Engineer: Which surface of the target does this minibinder cover? The target is a nucleotide-binding universal stress protein of the UspA family, from Pseudonocardiaceae.

Target sequence: MSEKPRIVVGIDKSPAARAALSWAVREARRTTTSVLAVSVCRLGFEAAHKEDLRAALDSLGSAADGVEVELRTPHGVPGPVLVELSEHAPCLVVGGTGHHKRDVVVFSSVTAYCLRHALCPVVVVPFDAEQHAGPLMLP

Starting binder, 76 residues: MLYVRFLIKQEDLLGILGRLTYEPVILEKKEKIKGPHEEVYLYVPKSNVEFLEKYDDPELVKEIREKSKSIEVVED

The two are predicted to dock like this:
């Protein structure tokens, strides 16, 4: 039997990274699976990218308790690497745009690539998901 | 969780995704074939659609509906 597929989340230094990882952890808990948190890096930058991954995971505090999260810093071009790693994943989680005015949309090239090429569902987590009072604030 | 599932062309997504704030959305290709068949299921939490329509950006919801080839409420 193959190993149970893991939710893949792409992590960079953007403000959306925490929100993306938070969503992935909650979904993994709900579906009784685990998370592969990925920061794709150039050769020689593994330590810096691992620090970014650790910081994002630490920012969740106890919300990540009980969910297995593997931190990985593969080499290569981020979009293609994330698509490849997510080939058999239940979903690939990425952050939203880098520019967040209501009338202007700017997608990172990584997010645009994943949207176009991923073979699994792609979850796009808005940059400001934690800052706005969505449906929970109003009946 | 209840979602509204919109079937929409990938080319139309750029104007929509950045305006879909608050909660994450899910994108799933209808078929894994490029070209004129490049249609995508966009899943937006039903509560988020209702909030946008009532309180925030009803024109966005109207645009999404007009560009959608099908619209269904699903549980995912």
């Amino acid at each position: 039997m193959s190993e149970k597929p893991r939710i893949v989340v792409g992590i960079d230094k953007s403000p959306a990274a925490r929100a993306a990882l938070s969503w992935a952890v909650r979904e993994a808990r709900r579906t009784t699976t685990s998370v592969l948190a990925v920061s794709v890096c150039r050769l020689g930058f593994e330590a810096a990218h691992k620090e970014d991954l650790r910081a994002a995971l630490d920012s969740l505090g106890s919300a990540a308790d009980g969910v297995e999260v593997e931190l990985r810093t593969p080499h290569g071009v981020p979009g293609p690497v994330l698509v490849e790693l997510s080939e058999h994943a239940p979903c690939l989680v990425v952050g939203g745009t880098g520019h967040h005015k209501r009338d202007v949309v700017v997608f990172s090239s990584v997010t645009a690539y994943c949207l176009r090429h991923a073979l699994c569902p792609v979850v796009v987590v808005p940059f400001d998901a934690e800052q706005h009072a969505g449906p929970l604030m109003l009946p | 969780m209840l979602y509204v599932r919109f079937l929409i062309k990938q080319e139309d997504l750029l104007g929509i995704l950045g305006r879909l704030t608050y909660e994450p959305v899910i994108l799933e290709k209808k078929e894994k074939i490029k070209g004129p068949h490049e249609e995508v299921y966009l899943y937006v939490p039903k509560s988020n659609v209702e909030f946008l329509e009532k309180y925030d950006d009803p024109e966005l919801v109207k645009e999404i509906r007009e560009k959608s080839k099908s619209i269904e409420v699903v549980e995912d």

Analyst: It covers a largely hydrophobic patch around the target strand running from Val122 to Val125, flanked by Trp23, Phe107 and Leu115, and reaches the target's C-terminal tail. All structures and binding changes here are computed predictions, not measurements.

Engineer: Binder Val25, in the second strand, makes a backbone hydrogen bond with target Val124. What happens to affinity when V25M is introduced?

Analyst: Predicted affinity falls sharply, and the starting design remains the incumbent. The mutant has no reliable placement on the target. Methionine is longer than valine and lacks its strand-favoring beta branch, so it may fit poorly where the strands pair.

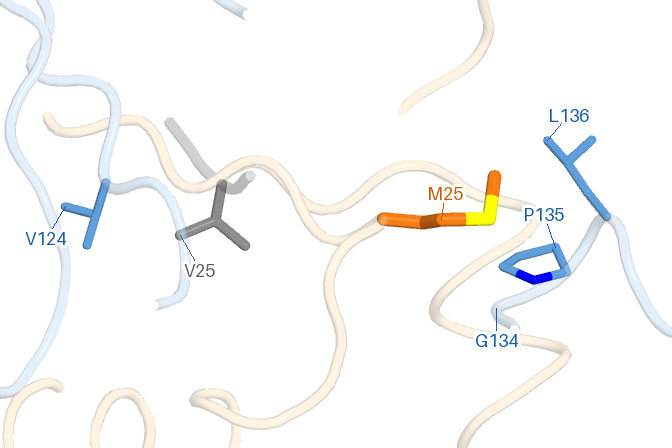
V25M overlaid on the earlier pose, with the old side chain gray, the new one orange, and target Val124, Gly134, Pro135 and Leu136 blue. These views use one predicted model apiece and draw its polar contacts as dashes; the text follows the consensus of the predictions, so the two can differ.

Engineer: Binder Leu14, in the first helix, rests against target Phe107. How does L14A alter the interaction?

Analyst: It leaves the modelled interaction essentially unaltered, and Leu14 stays. Alanine makes no consistent target contact, which suggests that this leucine's packing is dispensable in the starting design.

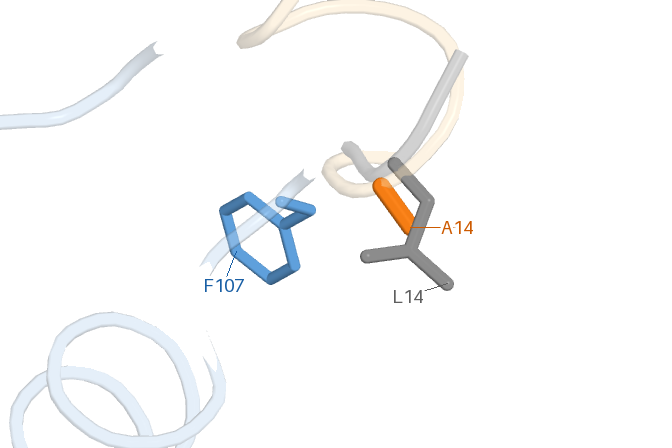
L14A beside target Phe107.

Engineer: Binder Ser47, in the second helix, grazes target Pro135. Which binds more strongly, S47E or the incumbent?

Analyst: The incumbent is predicted to bind more strongly. The mutant's position is too uncertain to assign contacts, though a larger, charged side chain could be unwelcome beside the target's hydrophobic tail.

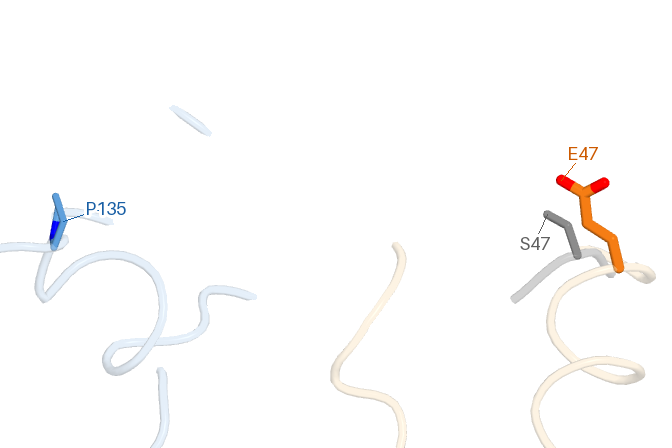
S47E with target Pro135.

Engineer: Binder Ile26 lies against target Val123, while binder Lys29 contacts target Arg116 and hydrogen-bonds to its backbone. Does I26P+K29R help or hurt?

Analyst: It hurts predicted binding badly, so neither mutation is kept. No dependable bound arrangement emerges. Proline lacks an amide hydrogen and tends to distort strands, making it a plausible culprit, but this mutant cannot separate the two changes.

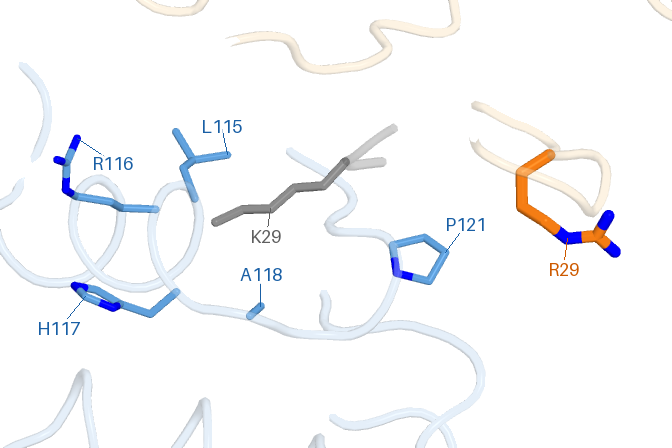
K29R from the double mutant, overlaid on the earlier pose, with target Leu115, Arg116, His117, Ala118 and Pro121.

Engineer: Binder Asn48, in the second helix, only brushes target Pro135. If I order N48Y, should I expect better or worse binding?

Analyst: Better; predicted binding improves greatly, and this becomes the incumbent. Tyr48 itself has no persistent target contact, but the binder shifts. Its Leu17 now meets target Leu115, its Lys29 hydrogen-bonds to that residue's backbone, and its Tyr22 leaves target Gly134. The benefit seems indirect, perhaps through altered packing within the binder.

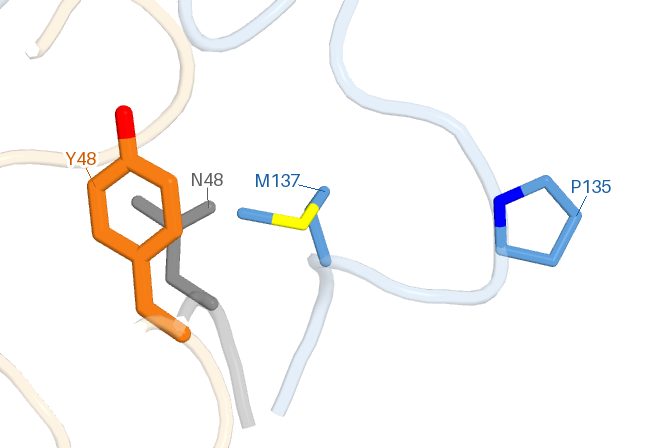
N48Y with target Pro135 and Met137.

Engineer: In the binder's loops, Tyr22 now skims target Pro126, Ala129 and Met137, and binder Ile33 skims target Leu119. Your verdict on Y22K+I33K: tighter, looser or the same?

Analyst: Tighter in the prediction, and both mutations carry forward. Binder Lys22 lightly touches target Pro126, as binder Lys33 does target Leu119. Such marginal contacts don't explain the gain. Lysine may suit exposed loops better than hydrophobic residues do, but neither mutation can take the credit alone.

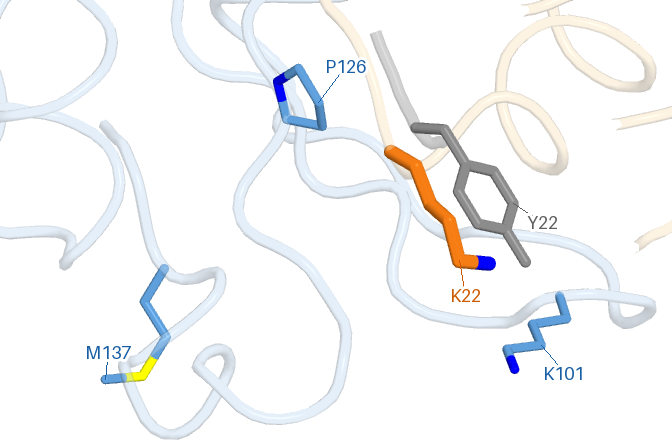
Y22K with target Lys101, Pro126 and Met137.

Engineer: Binder Glu23 just reaches target Val124 and Pro126, and binder Lys32 just reaches target Leu119. What does E23I+K32F do to affinity?

Analyst: Computed affinity falls steeply, so the incumbent stands. Binder Ile23 settles against target Leu138, while binder Phe32 finds no lasting partner. Trading two charged loop residues for hydrophobic ones may cost more than that contact repays, though their shares are unknown.

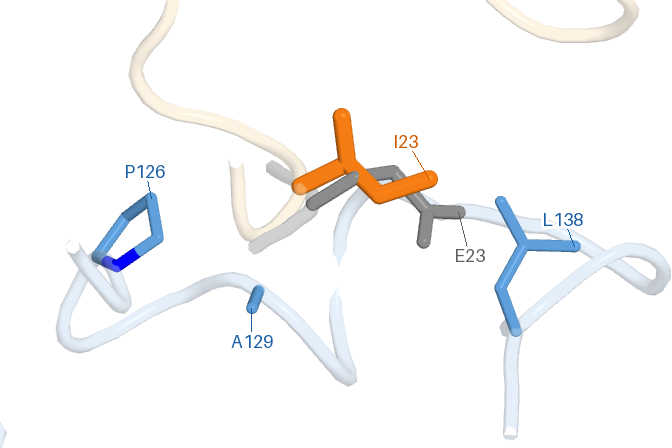
E23I with target Pro126, Ala129 and Leu138.

Engineer: Binder Lys22 has only a glancing contact with target Pro126. Tell me how K22I alters the interaction.

Analyst: The predicted interaction is greatly diminished, and Lys22 stays. Yet binder Ile22 gains packing with target His132, and binder Phe51 with target Leu138, so the contacts don't account for the loss. This loop position may prefer a flexible, charged residue to a branched hydrophobic one.

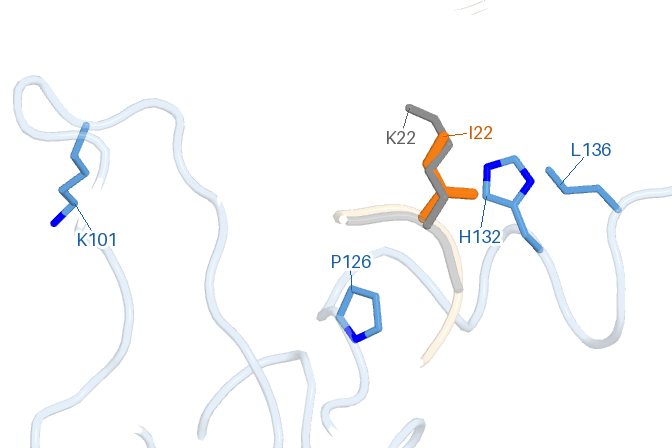
K22I with target Lys101, Pro126, His132 and Leu136.

Engineer: Binder Leu27 leans on target Leu115 and pairs its backbone with target Val122. How does L27V rank against the incumbent?

Analyst: The mutant is predicted to bind more strongly and takes over as incumbent. Val27 preserves both interactions, and binder Leu13 now reaches target Leu115 too. Valine favors strands, and its smaller size may let the first helix approach.

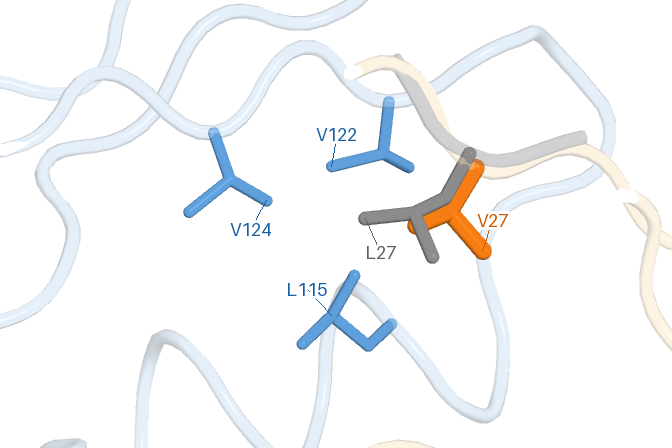
L27V with target Leu115, Val122 and Val124.

Engineer: Binder Lys29 still hydrogen-bonds to the backbone of target Arg116. Does K29R alone help or hurt?

Analyst: Neither, by the prediction, so lysine remains. The arginine lies against target Leu119 instead, perhaps an even exchange. That points further toward proline as the trouble in I26P+K29R, although the surrounding design differs.

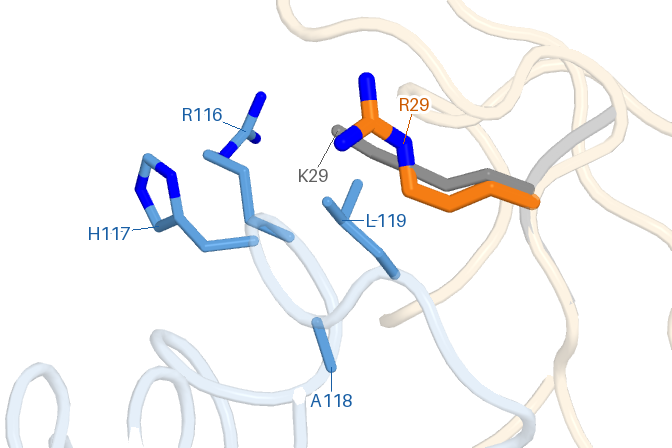
K29R with target Arg116, His117, Ala118 and Leu119.

Engineer: Binder Leu20 sits in a loop without any regular target contact. I'm considering ordering L20R. Does it bind better or worse?

Analyst: Worse; expected binding drops, and Leu20 is retained. The arginine grazes target Val105, while binder Leu17 loses target Leu115. Leu20 may help position the first helix from within the binder.

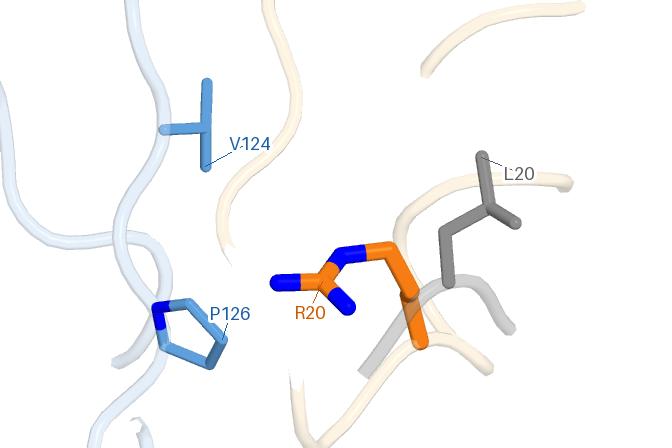
L20R with target Val124 and Pro126.

Engineer: Binder Ile26 now only brushes target Pro121, Val122 and Val123, and binder Lys34, in a loop, has no stable target contact. What's the verdict on I26V+K34N?

Analyst: About the same predicted binding, so neither is adopted. Binder Val26 sits against target Val123, and binder Asn34 skims target Leu119. Valine retains the beta branch, which probably preserves the strand.

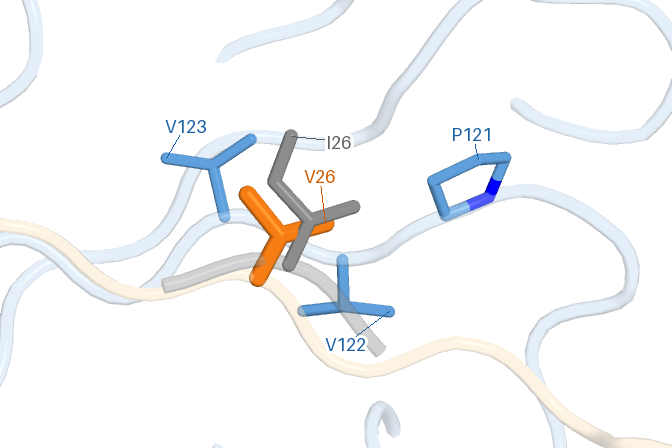
I26V with target Pro121, Val122 and Val123.

Engineer: Back to binder Val25 and its backbone bond with target Val124. What happens to affinity with V25I?

Analyst: Modelled affinity holds steady, and valine stays. The backbone bond persists, binder Leu17 picks up target Val124, and binder Thr21 picks up target Val105, without evident benefit. Set beside V25M, this suggests that branching matters here beyond simple hydrophobicity.

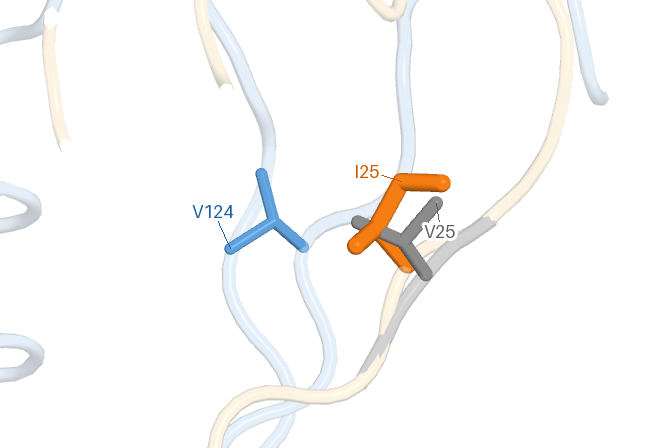
V25I beside target Val124.

Engineer: Binder Lys32 makes faint contact with target Leu119. How does K32R change the interaction?

Analyst: The computed strength is effectively unchanged, so the incumbent holds. Arginine packs against target Leu119 and hydrogen-bonds to the backbones of target Glu87 and Leu119, while binder Pro24 loses target Ala129. Surface hydrogen bonds compete with water, which may limit their value.

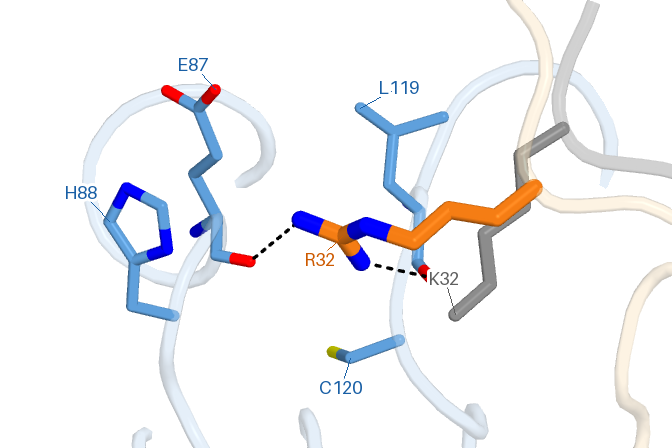
K32R with target Glu87, His88, Leu119 and Cys120.

Engineer: The binder's terminal Asp76 forms a salt bridge with target Arg30 but sits near the like charge of target Glu27. Which is stronger, D76R or the incumbent?

Analyst: Neither; they look equivalent in the prediction, and Asp76 remains. Arginine only grazes target Arg30 and Pro121. Losing an attraction and a repulsion together may roughly cancel out.

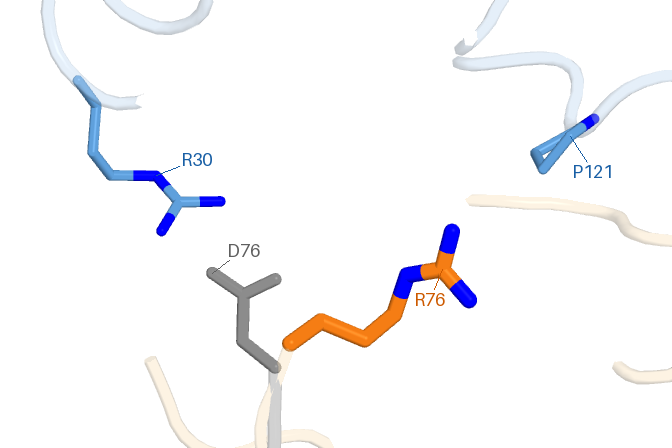
D76R with target Arg30 and Pro121.

Engineer: Binder Leu17, in the first helix, contacts target Phe107 and Leu115. Does L17V help or hurt?

Analyst: Neither is predicted, so leucine is kept. Valine retains target Phe107 and trades Leu115 for Val124. Binder Leu14 gains target Ala112 and Leu115, while binder Pro24 loses target Ala129. The helix seems to compensate by redistributing its packing.

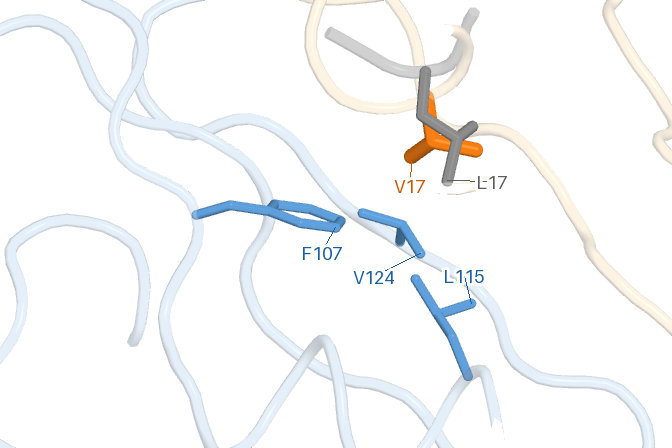
L17V with target Phe107, Leu115 and Val124.

Engineer: Take that same Leu17, against target Phe107 and Leu115, along with binder Leu20, which has no consistent target partner. Would L17F+L20I be a better or worse binder to order?

Analyst: Worse; predicted binding drops, and the incumbent stays. Binder Phe17 contacts target Phe107, Leu115 and Val124, and binder Gln10 hydrogen-bonds to the Leu115 backbone, while binder Ile20 remains unengaged. However, binder Leu13 loses target Leu115, and binder Pro24 loses target Ala129. The ring may displace its neighbors, or the loop may need leucine; the pair leaves that unresolved.

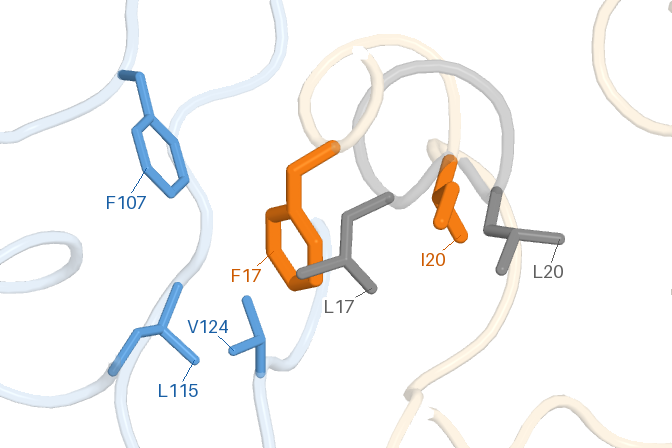
L17F+L20I with target Phe107, Leu115 and Val124.

Engineer: Which design comes out best overall?

Analyst: The one carrying Y22K+L27V+I33K+N48Y. It is predicted to bind far better than the start, with a confidently modelled interface.

Its sequence: MLYVRFLIKQEDLLGILGRLTKEPVIVEKKEKKKGPHEEVYLYVPKSYVEFLEKYDDPELVKEIREKSKSIEVVED

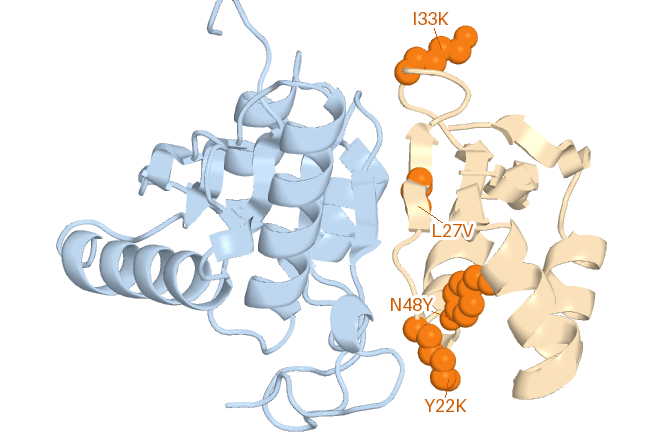
The whole final complex, with the target pale blue, the binder pale orange and the side chains that differ from the start as orange spheres.

Engineer: So what does this target want from a binder?

Analyst: The predictions favor strand pairing, with binder positions 25 and 27 hydrogen-bonded to the backbones of target Val124 and Val122. Beta-branched side chains suit that strand: valine or isoleucine at 25 and 26, and valine over leucine at 27. Around it, binder Leu13, Leu14 and Leu17 cover target Phe107 and Leu115, with some tolerance for smaller hydrophobic residues at 14 and 17. Binder Pro24 nestles against target Trp23, Val125, Pro126 and Ala129. Binder Glu28 meets target Pro121, and position 29 accepts lysine or arginine.

At the binder's periphery, the predictions favor tyrosine at 48, leucine at 20 and lysine at 22, with lysine at 33 supported only as part of a pair. They disfavor methionine at 25, glutamate at 47, isoleucine at 22, hydrophobic replacements at 23 and 32 together, and probably proline within the strand. Extra contacts at the rim are not enough by themselves to improve predicted binding.